# Reading the interface of a minibinder for the mannose PTS EIIAB component

The starting design is an 84-residue minibinder in which two helices, joined by a loop, lie against the PTS system mannose-specific EIIAB component from Eubacteriales. Every structure and binding effect described here is a model's prediction, and none is an experimental measurement.

Target sequence: MVGLLITGHGHFATGLGSSLKLITGNTENIAYVDFEADHSTDTLTENLNKAFDGLKGCDGVLVLSDLAGGSPFKCAVECKFAREDQAIEVIAGSNLPMLIEGSMMMGAFDSPLDMAESLIPTGKDYIIRFELAAHEDDTEEDGI

Starting binder: GEEEKMARVRDLLAAFAAYKKKFEETIRIKREGFERFLKDMKGKLTKKQVESSKAAMKEVIALATQNYERVRARVQRKLKKILQ

Structure prediction before any mutation:
Amino acid sequence: MVGLLITGHGHFATGLGSSLKLITGNTENIAYVDFEADHSTDTLTENLNKAFDGLKGCDGVLVLSDLAGGSPFKCAVECKFAREDQAIEVIAGSNLPMLIEGSMMMGAFDSPLDMAESLIPTGKDYIIRFELAAHEDDTEEDGI
Amino acid sequence: GEEEKMARVRDLLAAFAAYKKKFEETIRIKREGFERFLKDMKGKLTKKQVESSKAAMKEVIALATQNYERVRARVQRKLKKILQ
């Protein structure tokens, strides 16, 4: 089983968590760490380490963060390297579909890397723009 | 020439066969993982939560399948272009 840790700026983590609870009801082995305006990076790292400790019963942890290069992402990567006895992978650019699938697939993986490889395509596939049904001219697109 | 054309066709078909196999395995894993989730959460979810979880996984699979079909269609167009 792979545990989930959601972290990001403001209420990114708890905001996504509220939507997840509504849709799937699954809260087991899922931790949320918000990086709020009055938090230092030391506070963030402390909160991340508490969340990782709470997930030690899992075979590994997949981190879903908001922005690459942001403090939640960087601090989670630093925690990964400091925690040599815990398998940790870190994703940035996370969205609600990735969290939803992840929460339903936790028992299907023993490796957080394998879970990450499942969720990343899902996150990308869900980014769509509304389009009307294709018409003949669109179907003749040369693939240019 | 003709030999180079057929080499390109062969390489494209081999690449698509590998992509198709990966896609099929991905779908199988998602379905099996979801069935495990429903079993593990039996009696812990409301009827509405079960229904919305099923709808969410169905949509995940539908979007992945739609993307697969777009890749398949692109491969078919490329084959027609090579063989003209």
């Amino acid at each position: 089983m792979v545990g989930l840790l959601i972290t990001g700026h403001g209420h990114f983590a708890t905001g996504l968590g509220s939507s997840l609870k509504l849709i799937t009801g699954n809260t087991e082995n899922i931790a949320y760490v918000d990086f709020e305006a009055d938090h230092s990076t030391d506070t963030l790292t402390e909160n991340l380490n508490k969340a990782f400790d709470g997930l030690k019963g899992c075979d590994g942890v997949l981190v879903l963060s908001d922005l690459a290069g942001g403090s939640p992402f960087k601090c989670a990567v630093e925690c990964k390297f400091a925690r040599e006895d815990q398998a940790i992978e870190v994703i940035a650019g996370s969205n609600l579909p990735m969290l939803i699938e992840g929460s339903m697939m936790m028992g299907a993986f023993d490796s957080p890397l394998d879970m990450a490889e499942s969720l990343i395509p899902t996150g990308k596939d869900y980014i769509i723009r509304f389009e009307l049904a294709a018409h003949e001219d669109d179907t003749e697109e040369d693939g240019i | 020439g003709e030999e180079e054309k057929m080499a390109r066709v062969r390489d494209l078909l081999a690449a698509f066969a590998a992509y198709k196999k990966k896609f099929e395995e991905t779908i199988r894993i998602k379905r099996e993982g979801f069935e495990r989730f429903l079993k593990d959460m039996k009696g812990k979810l409301t009827k509405k939560q079960v229904e919305s979880s099923k709808a969410a996984m169905k949509e995940v699979i539908a979007l992945a399948t739609q993307n697969y079909e777009r890749v398949r269609a692109r491969v078919q167009r490329k084959l027609k272009k090579i063989l003209q």

On the binder's first helix, I29 rests on target F109, while K30 forms a salt bridge with target E101, lies along M105 and hydrogen bonds to S118. Binder F34 and F37 meet target M104, binder R36 engages target G107, and binder F37 and M41 touch target N26. In the loop, binder L45 covers target G25. Along the second helix, binder Q49 and S52 meet target T24 and I23, respectively, and binder E59 and L63 lean on target Y126.

Each candidate makes one or more swaps in the parent sequence, meaning the best binder so far, and is compared with it.

## L45G and Q49V

What happens when the loop's leucine becomes glycine and a nearby glutamine becomes valine?

Result: The L45G and Q49V candidate is expected to be a weaker binder. The original side chains rest on target G25 and T24, but the candidate cannot be placed reliably, so its contacts are unknown. Glycine may loosen the loop, and valine is less suited to a helix, though neither swap can be blamed alone.

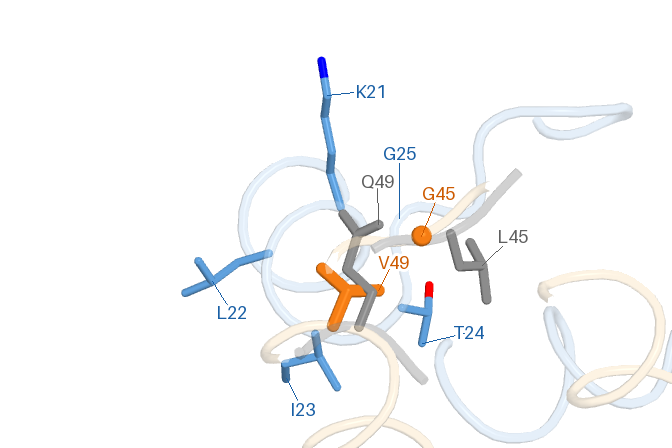
L45G and Q49V near target K21 through G25, with old side chains in gray, new ones in orange and target residues in blue. In every panel, a dashed line is a polar contact in that particular model; only those that persist from model to model count as bonds in the text.

## K30S and E59A

How does the binder fare with small residues in place of a charged one on each helix?

Result: With K30S and E59A, predicted affinity falls sharply. No dependable binding arrangement emerges. Serine lacks the length and charge that bring binder K30 to target E101, and alanine offers target Y126 less surface than glutamate does. Either loss could contribute.

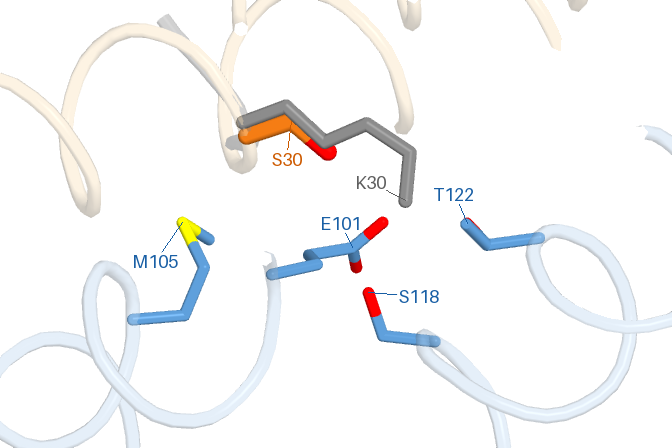
K30S, overlaid on the parent's pose, with target E101, M105, S118 and T122.

## N67K

What does a lysine do at position 67 of the second helix?

Result: N67K is predicted to boost binding. Asparagine only grazes target D125, whereas the longer, positive lysine forms a salt bridge with it, a plausible source of the gain. Elsewhere, binder Y19 and V71 now meet target I144, and binder R74 hydrogen bonds to the backbone of target T139. N67K joins the parent sequence.

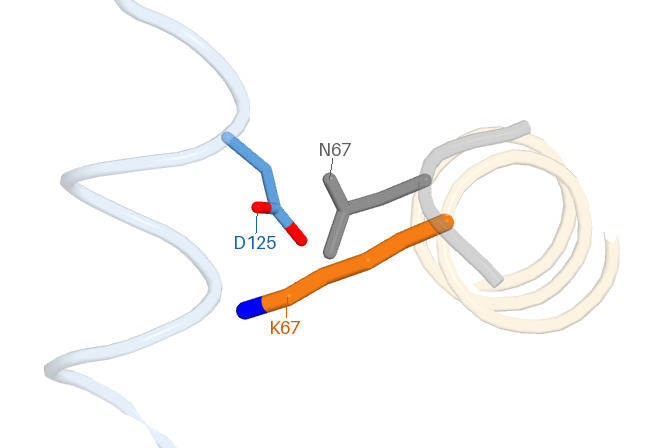
N67K beside target D125.

## A73N

Does it matter if the alanine at binder position 73 becomes a polar asparagine?

Result: A73N is predicted to be tolerated, with little change. Neither residue keeps a steady hold on the target. Binder R74 loses its hydrogen bond to target T139, and binder K78 its salt bridge to target E140, suggesting that those links contribute little. The parent stays as it is.

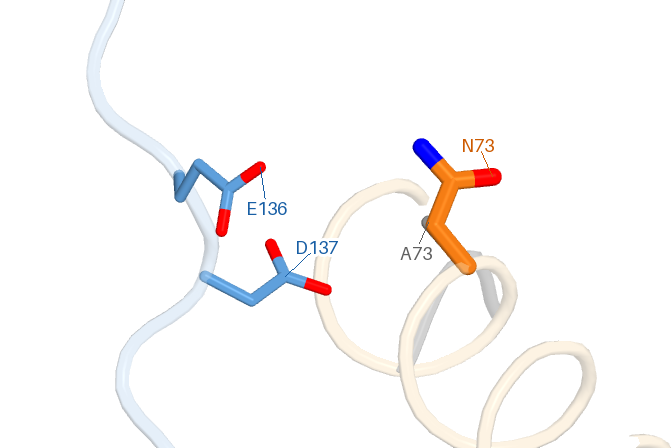
A73N with target E136 and D137.

## Y19S

What follows when an aromatic ring on the first helix gives way to serine?

Result: Y19S leaves predicted affinity about level. Tyrosine lies against target D142 and I144, while serine only brushes I144. Binder R74 gains contact with target I144, which may offset the loss. The swap is not kept.

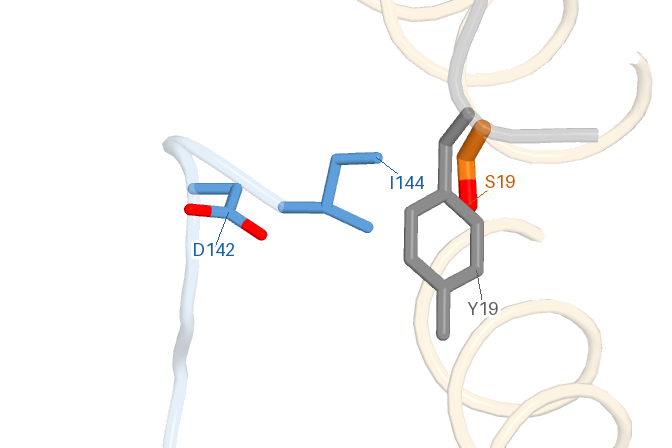
Y19S with target D142 and I144.

## K81A

What is the effect of removing a positive charge near the binder's C terminus?

Result: K81A is expected to make no real difference to binding. Neither lysine nor alanine has a lasting target contact here, so there seems to be little to lose. The parent retains K81.

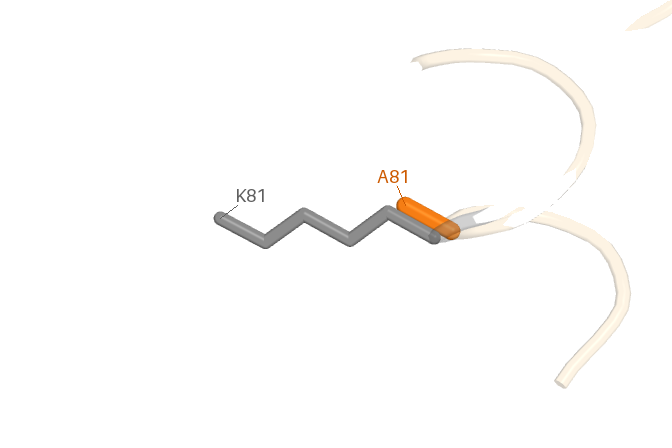
The K81A swap on the binder.

## F37N

How does the interface respond to asparagine in place of the binder's phenylalanine 37?

Result: F37N is predicted to destabilize the complex severely. In the parent, the ring sits against target N26 and M104; with asparagine, the binder has no trustworthy placement. A small, polar amide probably cannot replace the broad nonpolar face that suits a methionine neighbor.

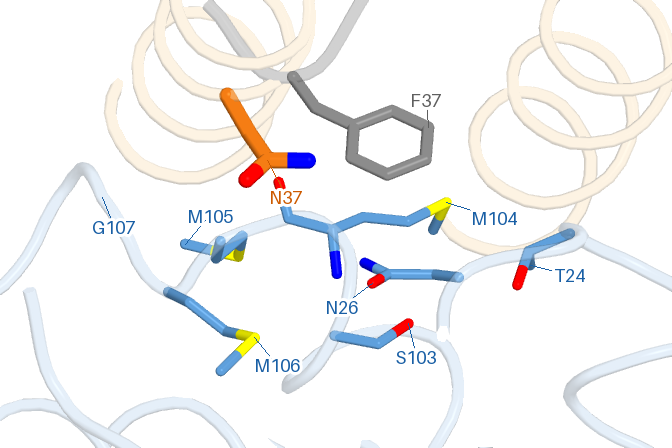
F37N among target T24, N26 and S103 through G107.

## A73G

And what if binder position 73 loses its side chain altogether?

Result: Predicted binding is essentially unchanged by A73G. Like alanine and asparagine, glycine makes no consistent target contact. It often costs a helix some stability, but no such cost is evident in this outcome. Alanine stays.

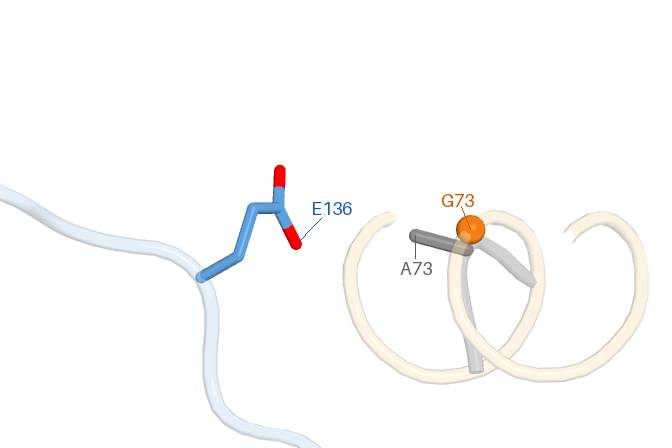
A73G with target E136.

## R77H

What comes of exchanging the binder's arginine 77 for a shorter, mostly uncharged histidine?

Result: R77H is predicted to be tolerated, without a gain. Arginine lies against target E136 and forms salt bridges with it and D138, while histidine holds neither. Binder R74 and K78 also lose contact with target E140. The contacts alone do not explain so little change; perhaps this acidic loop is mobile and its exposed ion pairs are worth little. The parent keeps R77.

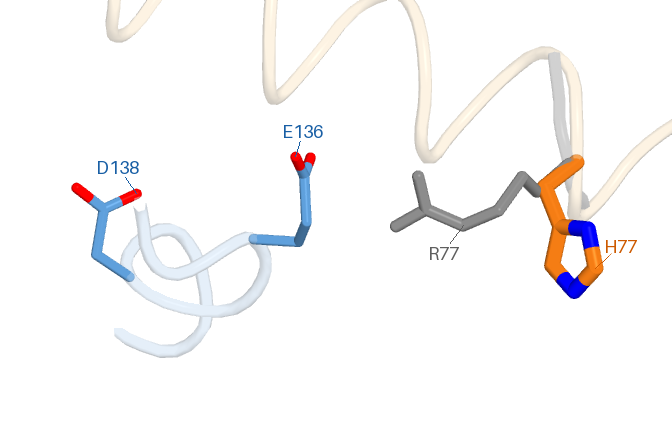
R77H with target E136 and D138.

## E59L

How does leucine compare with glutamate at binder position 59?

Result: E59L is predicted to diminish binding. Both side chains rest against target Y126, so the contacts leave the decline unexplained. A more hydrophobic residue beside an aromatic ring is not automatically an improvement, and E59 remains.

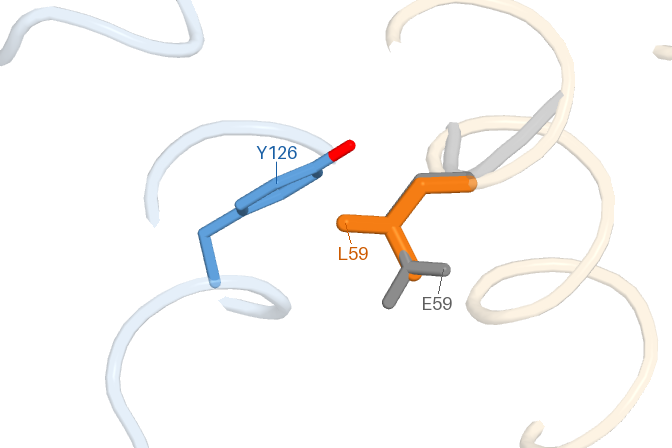
E59L beside target Y126.

## I29V and K30N

What happens when neighboring side chains on the first helix are both shortened?

Result: Together, I29V and K30N are predicted to be highly damaging. The parent uses I29 against target F109, and K30 against target E101, M105 and S118, but the candidate's position is too uncertain to read. Loss of the lysine's charge and reach is a reasonable suspect, although the smaller valine may share responsibility.

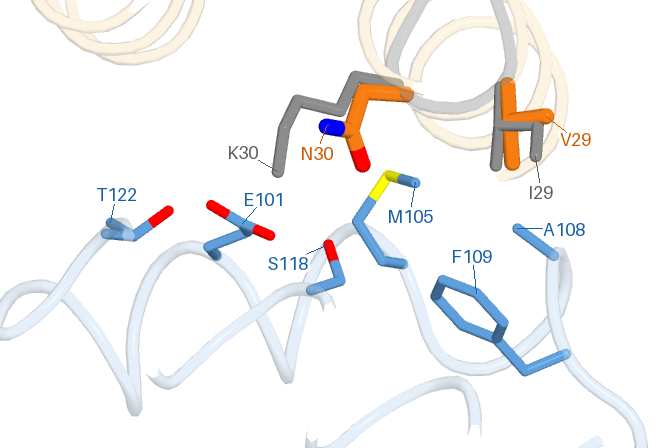
I29V and K30N, overlaid on the parent's pose, with target residues including E101, M105, F109 and S118.

## K30W

What does a large aromatic side chain do at binder position 30?

Result: The K30W candidate is expected to be a far weaker binder. It settles into no credible bound arrangement, and this time position 30 is the only change. Tryptophan cannot reproduce the salt bridge to target E101, and its rigid ring may fit poorly near target M105 and S118.

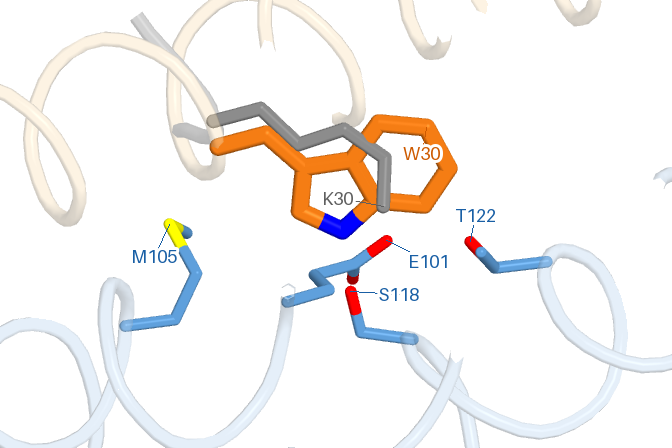
K30W, overlaid on the parent's pose, with target E101, M105, S118 and T122.

## L45S

How does the binder's loop take to a small polar residue at position 45?

Result: With L45S, predicted affinity holds roughly steady. Leucine's contact with target G25 gives way to a hydrogen bond from serine to the backbone of target T24, while binder S52 loses its bond to the backbone of target I23. These changes may cancel. The swap is not carried forward.

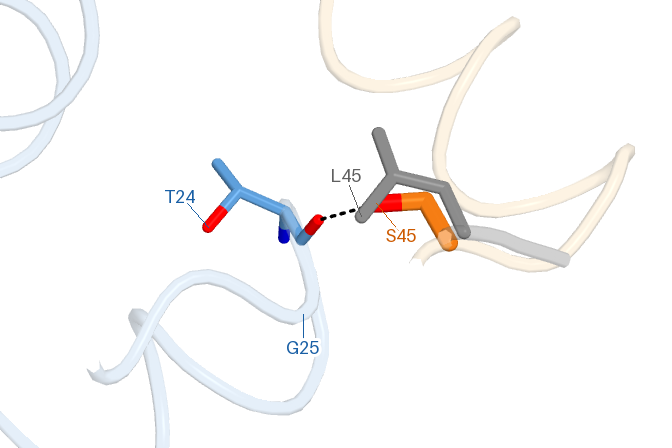
L45S with target T24 and G25.

## A64R

What changes when the second helix carries an arginine at position 64?

Result: A64R is predicted to stabilize the complex. Alanine scarcely reaches target D125, but arginine forms a salt bridge with it. Binder K67 gives up its own bridge to that aspartate, and binder R77 loses its bridge to target D138. Arginine at 64 may simply be the better placed partner for D125. The parent sequence now carries A64R and N67K.

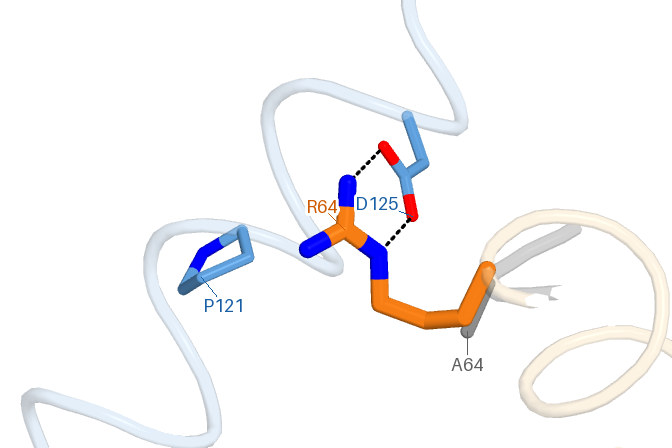
A64R with target P121 and D125.

## K30M

Methionine is long and flexible like lysine, but uncharged: how does it do at binder position 30?

Result: Predicted affinity falls steeply with K30M. Methionine still lies along target M105, but its position no longer bonds to target E101 or S118. Binder R64 leaves target D125 for E101, S118 and T122, while binder I29 and V60 lose target F109 and T122, respectively. Since a similar shape is insufficient, lysine's charged tip appears to be what matters, and the redirected arginine does not make up for it.

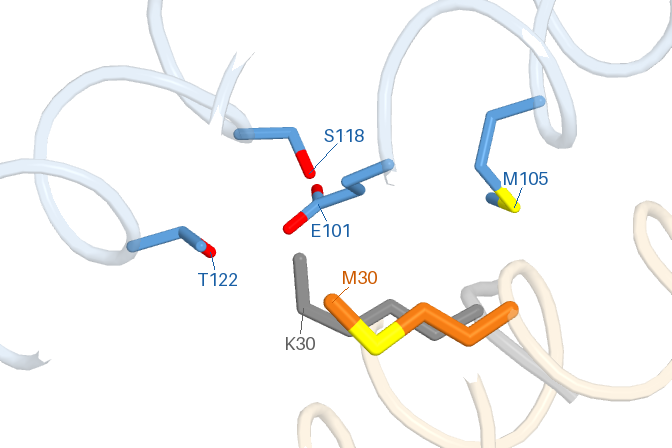
K30M with target E101, M105, S118 and T122.

## L45Q and V60I

What do a glutamine in the loop and an isoleucine on the second helix do together?

Result: The pairing of L45Q and V60I is predicted to be advantageous. Glutamine trades leucine's contact with target G25 for a hydrogen bond to the backbone of target T24. Isoleucine keeps valine's contacts with target T122 and Y126 and also reaches E101. Binder R77 regains target D138, while binder K30 loses its bond to the backbone of target S118. Fuller packing and a polar loop contact may both help, but neither swap is tested alone. Both are kept.

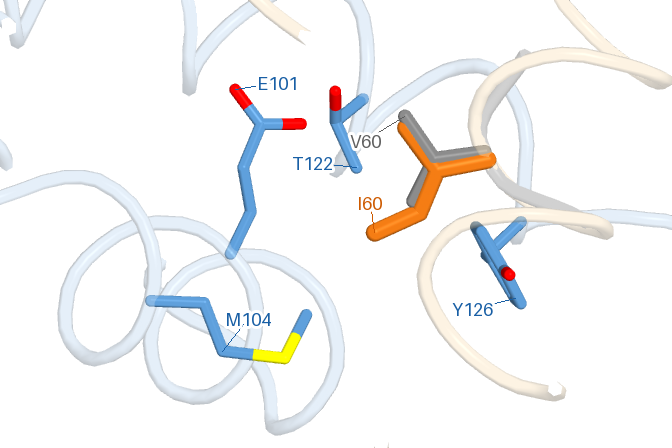
V60I with target E101, M104, T122 and Y126.

## A15G

What is the effect of removing the methyl group at binder position 15?

Result: A15G is predicted to be about neutral for binding. Alanine and glycine both only skim target I144, and a new contact between binder Y19 and target D142 brings no clear benefit. The parent keeps A15.

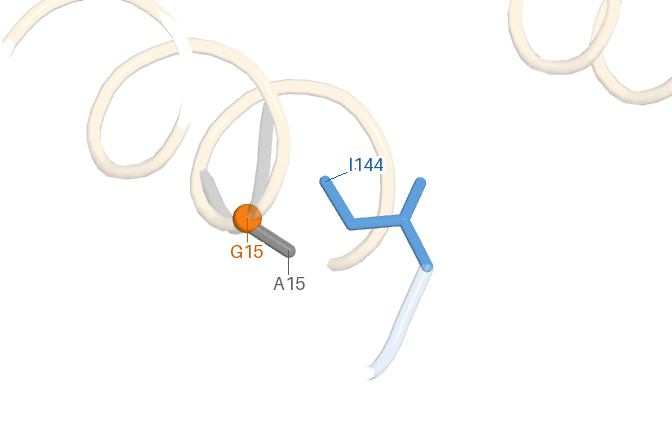
A15G beside target I144.

## The best design and what the target favors

The best design carries L45Q, V60I, A64R and N67K. It has a confidently modelled interface and is expected to be a much stronger binder than the starting design.

Final binder: GEEEKMARVRDLLAAFAAYKKKFEETIRIKREGFERFLKDMKGKQTKKQVESSKAAMKEIIALRTQKYERVRARVQRKLKKILQ

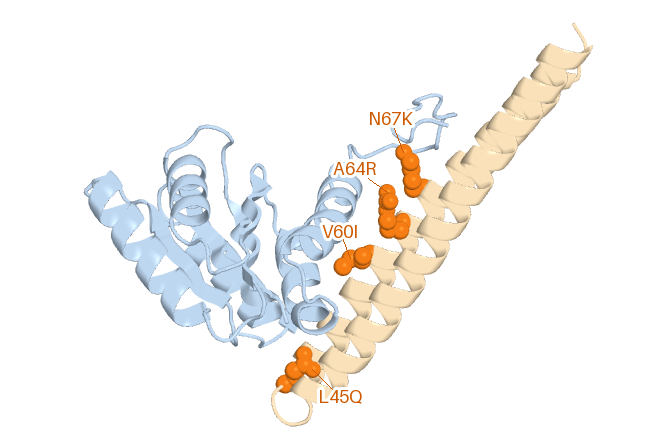
The whole final complex, with the target in pale blue, the binder in pale orange and side chains that differ from the start as orange spheres.

Above all, the predictions favor a lysine at binder position 30, reaching target E101 and S118 alongside M105, and a large nonpolar side chain such as phenylalanine at 37, against target N26 and M104. They also favor a long, positive partner for target D125. Binder R64 fills that role in the final design, where binder K67 pairs with target D142. Glutamine at 45, by the backbone of target T24, and isoleucine at 60, against target E101, T122 and Y126, are favored as a pair.

Binder positions 15, 19, 73, 77 and 81 accept the swaps tried, even where contacts with the target's acidic tail disappear. The predictions argue against an uncharged residue at 30, a small polar one at 37, leucine in place of glutamate at 59, and glycine at 45 combined with valine at 49.